Scientist: Which surface of the target, a cystatin domain-containing protein from a teleost fish, does this nanobody cover? I number both chains sequentially, without an antibody scheme.

The target is: MGGRSEASMDEQGVKDALQYAVVEHNKERNDLYISQVAKVVKVEKQVVAGIKYYFTVEMARTSCRKGGVEKLCAVHDDPEIAAPYECTFDVWSQPWIHSIVVTKGCNH

The starting binder is: QVQLQESGGGLVQAGGSLRLSCAASGSISSNNLWTWYRQAPGKQREWVATMVNGVKIYYASSVEGRFTLSRDNAKNTVYLQMNSLKPEDTAVYYCNLNTDYGEYWGQGTQVTVSS

Predicted structure:
């Protein structure tokens, strides 16, 4: 039982976990531009040995380049450039061993 | 809805001791994490100690051996016993409770360690 339950973006742990996952996602991409969360579809969490967060989000390309210094990094206005896609991020945080593990799945 | 209240902070000389308490109102599911964090002005919040499901306890290396996290089984209360305090321990200490259903924070209690 002790199962996954719906979580809120108001929780600080949720915010931190998603930010970490997005940073890792952008590091792994072979794209010159940063993708950002366009929409949070679902958030769940589960207390395990640590906390596991389960995100379903819509990601989309911004006009910000990797390594740029733009202060506003919004999703691109042109839908063909924004090219939104769905991702899942499973983020498992165990602060006592300084471990954050992200497992992701993105559609195309 | 759970509310957390920290207490026990104050001013203490280096080498002294303080005991922080964090009491929860309301029901808490058995699957939970009790965590103490601390934050000094201008610095990032630092993890101090976590109790997993009331049993397993972990400490940050900076406080291990000096701080002890414990729980009153009859109450929804955890304690942080802080011994051999150093000026570097000066911070606002926050109690945090994570359950499957929510994350709850206390308002913080100030600990100041004078040299």
């Amino acid at each position: 039982m002790g199962g996954r339950s719906e979580a809120s973006m108001d929780e600080q742990g949720v915010k931190d976990a998603l930010q970490y996952a997005v940073v890792e996602h952008n590091k792994e991409r072979n794209d010159l531009y940063i993708s950002q969360v366009a929409k949070v579809v679902k958030v769940e969490k589960q207390v395990v040995a640590g906390i596991k967060y389960y995100f379903t989000v819509e990601m989309a390309r911004t006009s910000c380049r990797k390594g740029g210094v733009e202060k506003l990094c919004a999703v691109h206005d042109d839908p063909e450039i924004a090219a939104p896609y769905e991702c899942t991020f499973d983020v498992w945080s165990q602060p006592w061993i300084h471990s954050i593990v992200v497992t992701k799945g993105c559609n195309h | 809805q759970v509310q957390l209240q920290e207490s026990g902070g104050g001013l203490v000389q280096a080498g002294g001791s303080l005991r922080l308490s964090c009491a929860a109102s309301g029901s808490i599911s058995s699957n939970n994490l009790w965590t103490w964090y601390r934050q000094a002005p201008g610095k990032q919040r630092e993890w101090v100690a976590t109790m997993v499901n009331g049993v397993k306890i972990y400490y940050a290396s900076s406080v291990e051996g000096r701080f002890t996290l414990s729980r009153d089984n009859a109450k929804n209360t955890v304690y942080l016993q802080m011994n051999s305090l150093k000026p570097e321990d000066t911070a606002v200490y926050y109690c945090n409770l994570n359950t499957d259903y929510g994350e709850y924070w206390g308002q913080g209690t100030q600990v100041t360690v004078s040299s």

Colleague: It covers the N-terminal segment, the start of a helix at Q12 and G13, the strands and turn from K45 to Y53, and a loop bearing P95 and W96. Every structure and outcome here is computed, not measured. Replacements are always in the binder, and the residues they touch are the target's. The best design so far serves as the template.

Scientist: In CDR2, T50 and Y58 rest against target W96, while the backbone of T99 in CDR3 hydrogen-bonds to K45. What happens to affinity with T50→Y, Y58→F and T99→V?

Colleague: Predicted affinity falls, and no reliable pose emerges. Tyrosine may be too bulky at 50, though any of the three could be responsible.

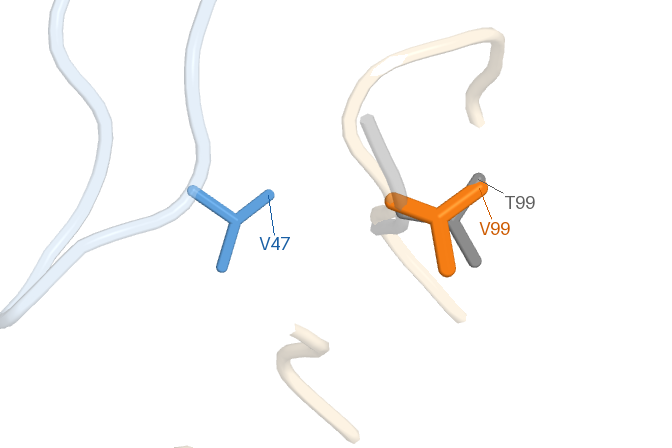
T99→V near target V47, with the old side chain gray, the new one orange and the target blue. Throughout, dashed lines are the polar contacts of just the one model drawn; some don't hold up in repeat predictions, and the text doesn't count them.

Scientist: How would you characterise the impact of Y58→H and T99→Q, at those same W96 and K45 contacts?

Colleague: The modelled bound state is stabilised, making this the template. Both contacts persist. Binder N98 gains a hydrogen bond to target Y53, N31 shifts its backbone partner from V47 to G2, D100 loses its bond to V47, and E103 stops packing against Q12. The loops seem to resettle, but neither replacement can take sole credit.

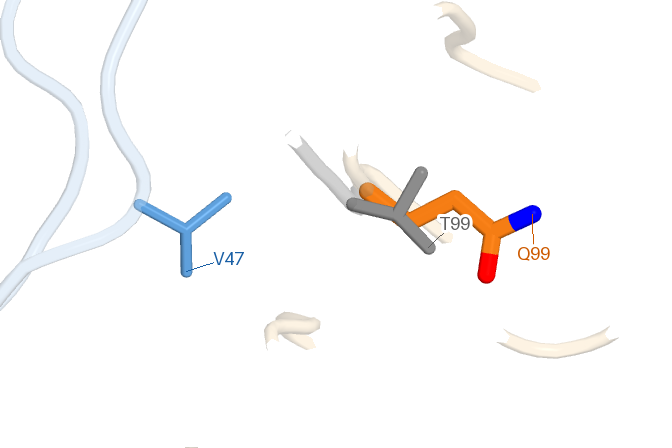
T99→Q near target V47.

Scientist: N31 in CDR1 bonds to G2 and touches V47, V52 meets W96, and Y101 meets S5. What is your best estimate for N31→I, V52→I and Y101→F?

Colleague: Binding weakens greatly, by this estimate, with no dependable pose. Isoleucine cannot make the side-chain bond to G2, which may contribute.

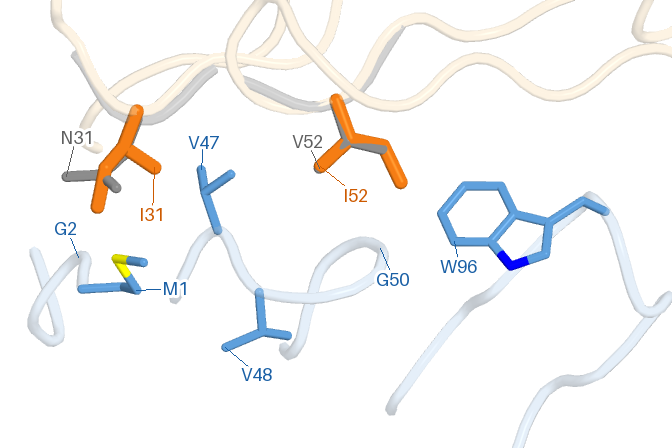
N31→I and V52→I overlaid on the earlier pose, near target M1, G2, V47 and W96.

Scientist: Suppose those positions took N31→Y, V52→S and Y101→N. Would this be a poorer binder?

Colleague: No, it is predicted to be better, and becomes the template. Y31 lies across M1, G2 and V47, while S52 and N101 make no lasting contact. The broad ring plausibly makes up for the lost hydrogen bond.

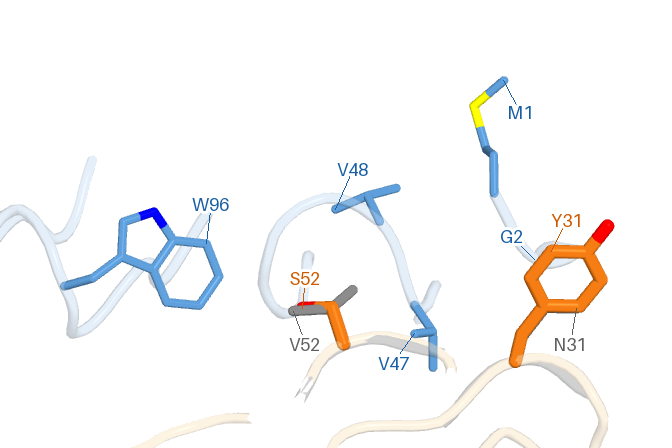
N31→Y and V52→S near target M1, G2, V47 and W96.

Scientist: T50 touches W96, and N98 in CDR3 bonds to K45 and Y53 while resting on I51. Do T50→S and N98→P strengthen or weaken the complex?

Colleague: They weaken it sharply in the prediction, leaving the pose uncertain. Proline has no amide side chain for those bonds and may distort the loop.

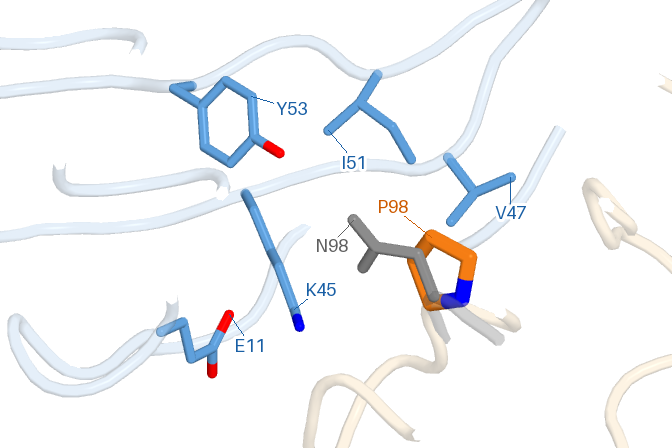
N98→P near target K45, I51 and Y53.

Scientist: Binder S52 has no stable partner, N53 grazes V47, and the D100 backbone bonds to S5. What do S52→T, N53→A and D100→S do to affinity?

Colleague: Computed affinity falls steeply, without a trustworthy pose. These sparse contacts do not explain why.

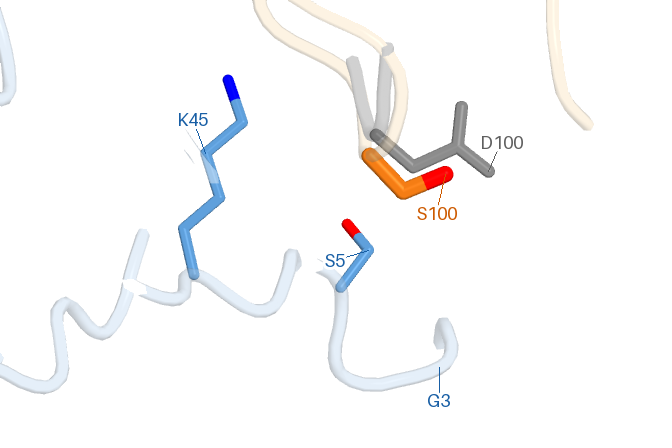
D100→S near target G3, S5 and K45.

Scientist: Y31 covers M1, G2 and V47, S52 is free, and H58 meets W96. How do Y31→N, S52→V and H58→Y affect the bound state?

Colleague: It is predicted to be destabilised. N31 regains its G2 bond but misses M1, and V52 and Y58 both touch W96. Restoring these contacts apparently cannot offset what the template's residues offer, perhaps including Y31's wider reach.

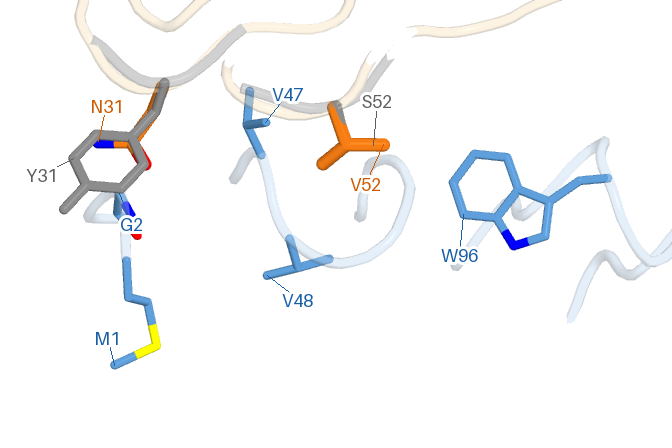
Y31→N and S52→V near target M1, G2, V47 and W96.

Scientist: Binder N53 brushes V47, and N98 holds K45, I51 and Y53. E103 sits against the similarly charged E11 and bonds to the Q12 and G13 backbone. Your estimate for N53→P, N98→T and E103→F?

Colleague: Much weaker binding, by this estimate, and no clear pose. Phenylalanine removes the charge conflict but cannot accept hydrogen bonds at the helix's start. The other replacements may also hurt.

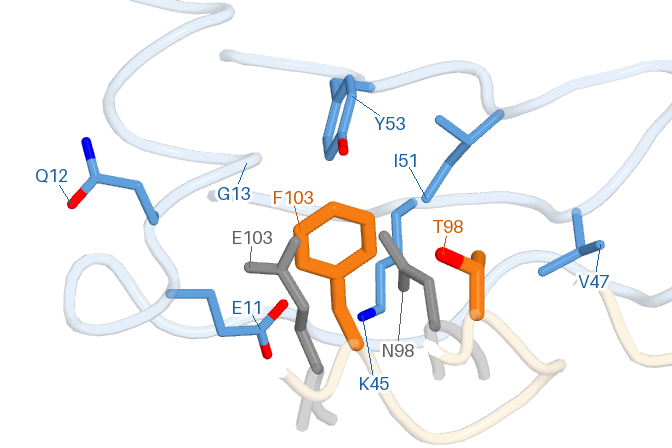
E103→F and N98→T near target E11, Q12, G13, K45 and Y53.

Scientist: N32 in CDR1 only skims V47, and T50 meets W96. Would N32→Y and T50→S make a poorer binder?

Colleague: No, a better one in the model, so this becomes the template. Both contacts stay much the same, but binder L33 now reaches W96. The benefit may be indirect, through repositioning that leucine.

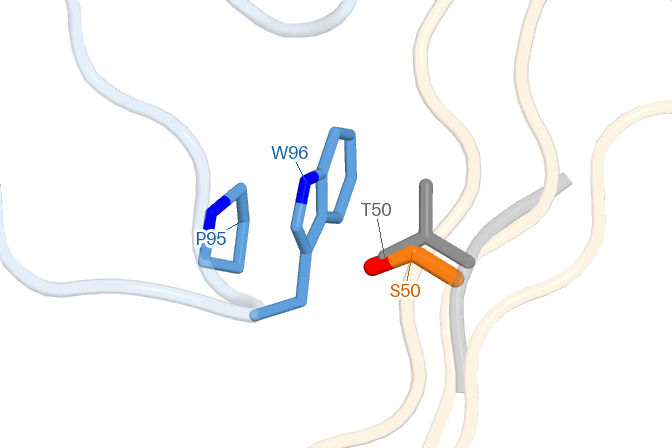
T50→S near target P95 and W96.

Scientist: Q99 and G102 bond to K45 through their backbones, and E103 engages E11, Q12 and G13. Do Q99→V, G102→D and E103→H strengthen or weaken the complex?

Colleague: The predicted complex is far weaker, with no settled pose. Glycine may permit a backbone shape that aspartate resists, and histidine may cap the helix less well than glutamate.

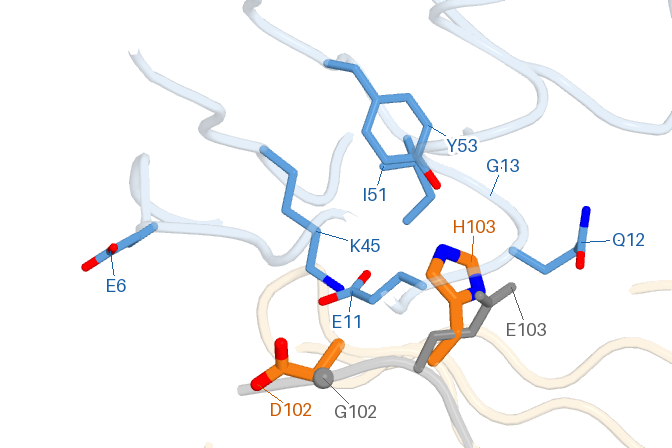
E103→H and G102→D overlaid on the earlier pose, near target E11, Q12, G13 and K45.

Scientist: S50 touches W96, while I57 in CDR2 has no regular partner. What happens to affinity with S50→I and I57→L?

Colleague: Predicted affinity rises, and both are carried forward. I50 contacts P95 as well as W96, whereas L57 stays off the target. A branched hydrophobic side chain probably fits those two rings well, although it is not tested alone.

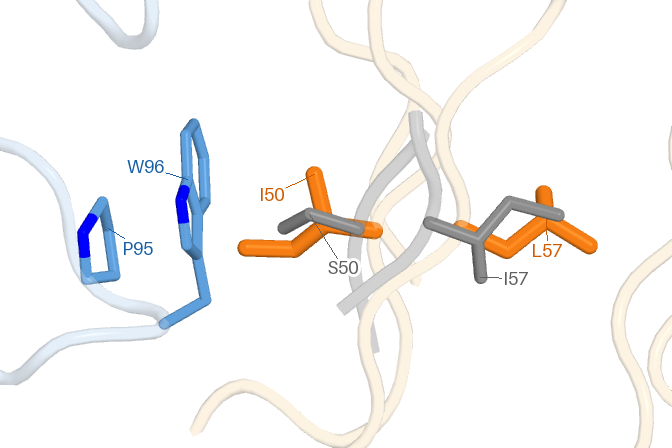
S50→I and I57→L near target P95 and W96.

Scientist: Y31 spans M1, G2 and V47, and N98 links K45, I51 and Y53. What is the impact of Y31→H and N98→S?

Colleague: The computed bound state is destabilised. H31 keeps its neighbours and adds a bond to the M1 backbone, but S98 retains only K45. Serine seems too short to reach I51 and Y53.

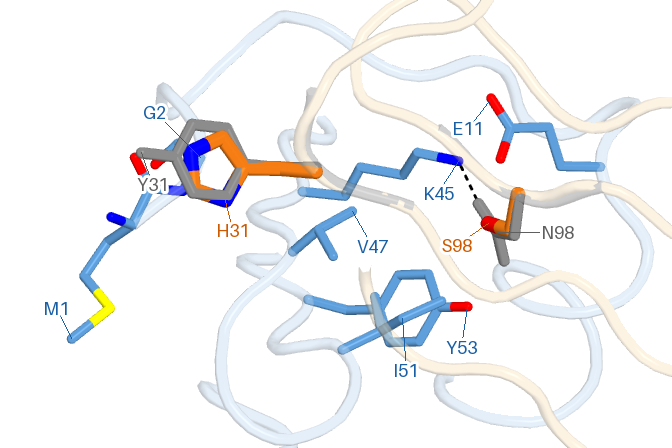
Y31→H and N98→S near target M1, G2, K45, I51 and Y53.

Scientist: Take Y31 on the N-terminus, G102 at K45 and E103 at the helix. What do you estimate for Y31→L, G102→R and E103→H?

Colleague: Binding is expected to weaken severely, and the pose is unresolved. Arginine would bring bulk and positive charge near K45, though all three replacements are suspects.

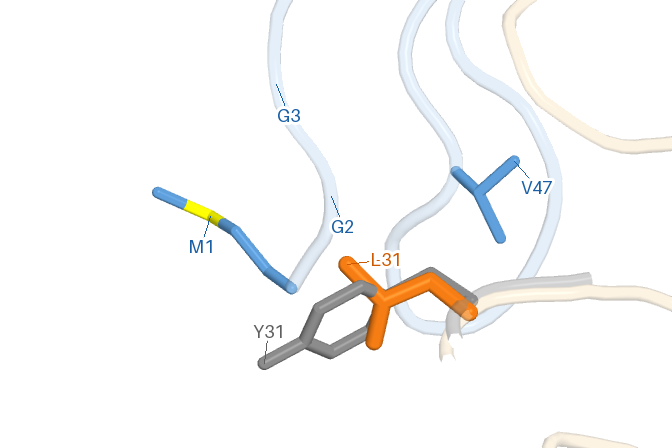
Y31→L overlaid on the earlier pose, near target M1, G2, G3 and V47.

Scientist: Y32 hardly meets V47, and the Q99 backbone bonds to K45. With Y32→N and Q99→D, would this be a poorer binder?

Colleague: Yes, a poorer one, as modelled. Those contacts survive, but L33 loses target G50 and W96, and N98 loses Y53. These positions may matter by supporting their neighbours.

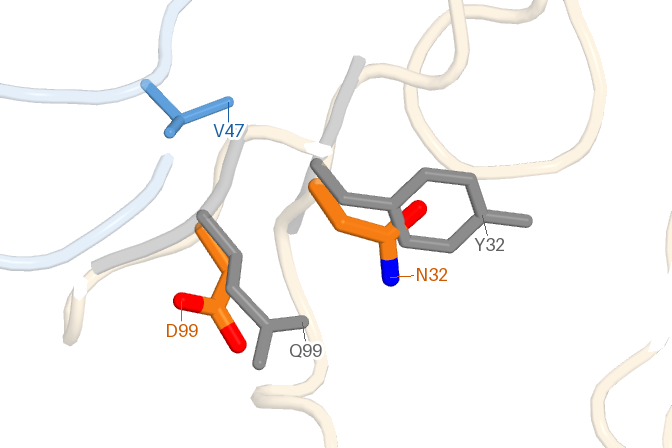
Q99→D and Y32→N with target V47.

Scientist: L33 nestles against target G50, I51 and W96, and binder I50 against P95 and W96. Do L33→D and I50→V strengthen or weaken the complex?

Colleague: They weaken it greatly, by prediction. D33 loses W96 and V50 loses P95, although S52 now touches W96. A carboxylate probably suits this hydrophobic patch badly, and valine has less reach.

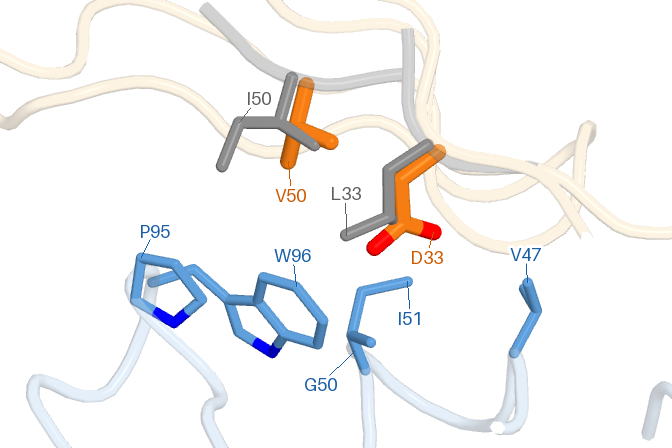
L33→D and I50→V near target G50, I51, P95 and W96.

Scientist: With L33 on that patch and E103 bonded to Q12 and G13, what do L33→Y and E103→Y do to affinity?

Colleague: Predicted affinity falls a long way. Y33 adds V47 and bonds to the V48 and G50 backbone, and N101 gains a backbone bond to S5. However, Y103 keeps only E11, binder I50 loses P95, and N98 loses I51 and Y53. The new contacts seem to come at the expense of more valuable ones.

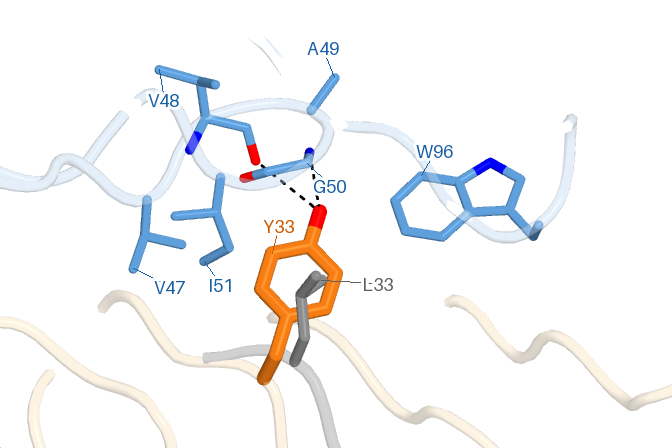
L33→Y near target V47, V48, G50, I51 and W96.

Scientist: L33 and N98 both touch I51, and N98 bonds to K45 and Y53. How do L33→V and N98→K affect the bound state?

Colleague: It is heavily destabilised in the model, with no credible pose. Lysine could repel K45, and valine may underfill leucine's space.

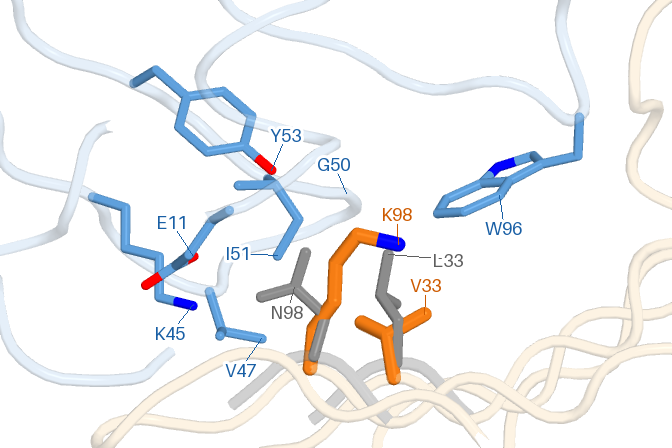
N98→K and L33→V overlaid on the earlier pose, near target K45, I51, Y53 and W96.

Scientist: Y32 skims V47, while N98 and G102 both bond to K45. Your estimate for Y32→R, N98→V and G102→L?

Colleague: Far weaker binding is predicted, without a definite pose. Valine cannot make asparagine's side-chain bonds, and leucine may crowd the glycine's site.

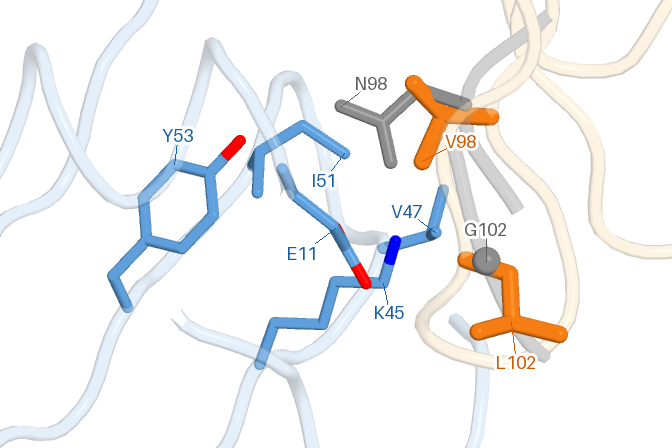
N98→V and G102→L overlaid on the earlier pose, near target K45, I51 and Y53.

Scientist: Y31 covers the N-terminus, N98 bridges K45 and Y53, and E103 meets the helix. Would Y31→N, N98→D and E103→N make a poorer binder?

Colleague: Yes, much poorer by prediction, with no convincing pose. Even similar polar groups may not substitute here, since aspartate lacks asparagine's hydrogen-bond donor and asparagine is shorter than glutamate. The individual effects cannot be separated.

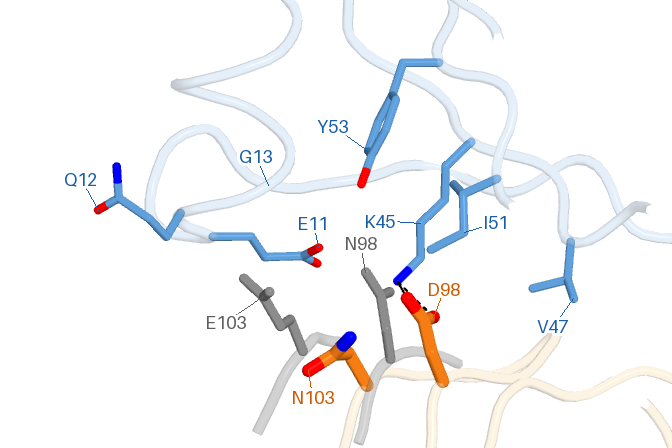
N98→D and E103→N near target E11, Q12, G13, K45 and Y53.

Scientist: Which design comes out best overall?

Colleague: The variant carrying N31→Y, N32→Y, T50→I, V52→S, I57→L, Y58→H, T99→Q and Y101→N. It is predicted to bind far better than the start, with a confidently modelled interface.

Its sequence is: QVQLQESGGGLVQAGGSLRLSCAASGSISSYYLWTWYRQAPGKQREWVAIMSNGVKLHYASSVEGRFTLSRDNAKNTVYLQMNSLKPEDTAVYYCNLNQDNGEYWGQGTQVTVSS

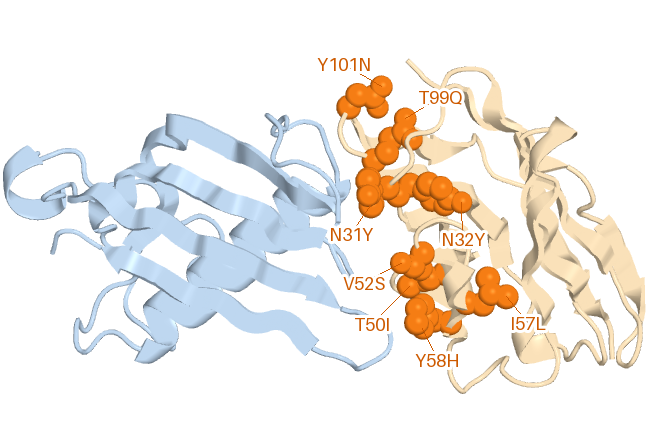
The final complex, with the target pale blue, the binder pale orange and the changed side chains as orange spheres.

Scientist: So what does this target want from a binder?

Colleague: The predictions favor hydrophobic and aromatic packing around target P95 and W96, supplied by binder L33, I50, H58 and framework W47. They favor tyrosine at 31 across M1, G2 and V47, with Y32 perhaps supporting L33.

In CDR3, they favor N98 bridging target K45 and Y53, with Q99 and G102 offering backbone bonds to K45 and D100 to S5. E103 caps the target helix despite nearby E11, while binder W105 rests on Q12.

Avoid charge or a change of size at 33, and avoid replacing N98, G102 or E103. Every variant altering one of these fares worse in the predictions, though always alongside other replacements.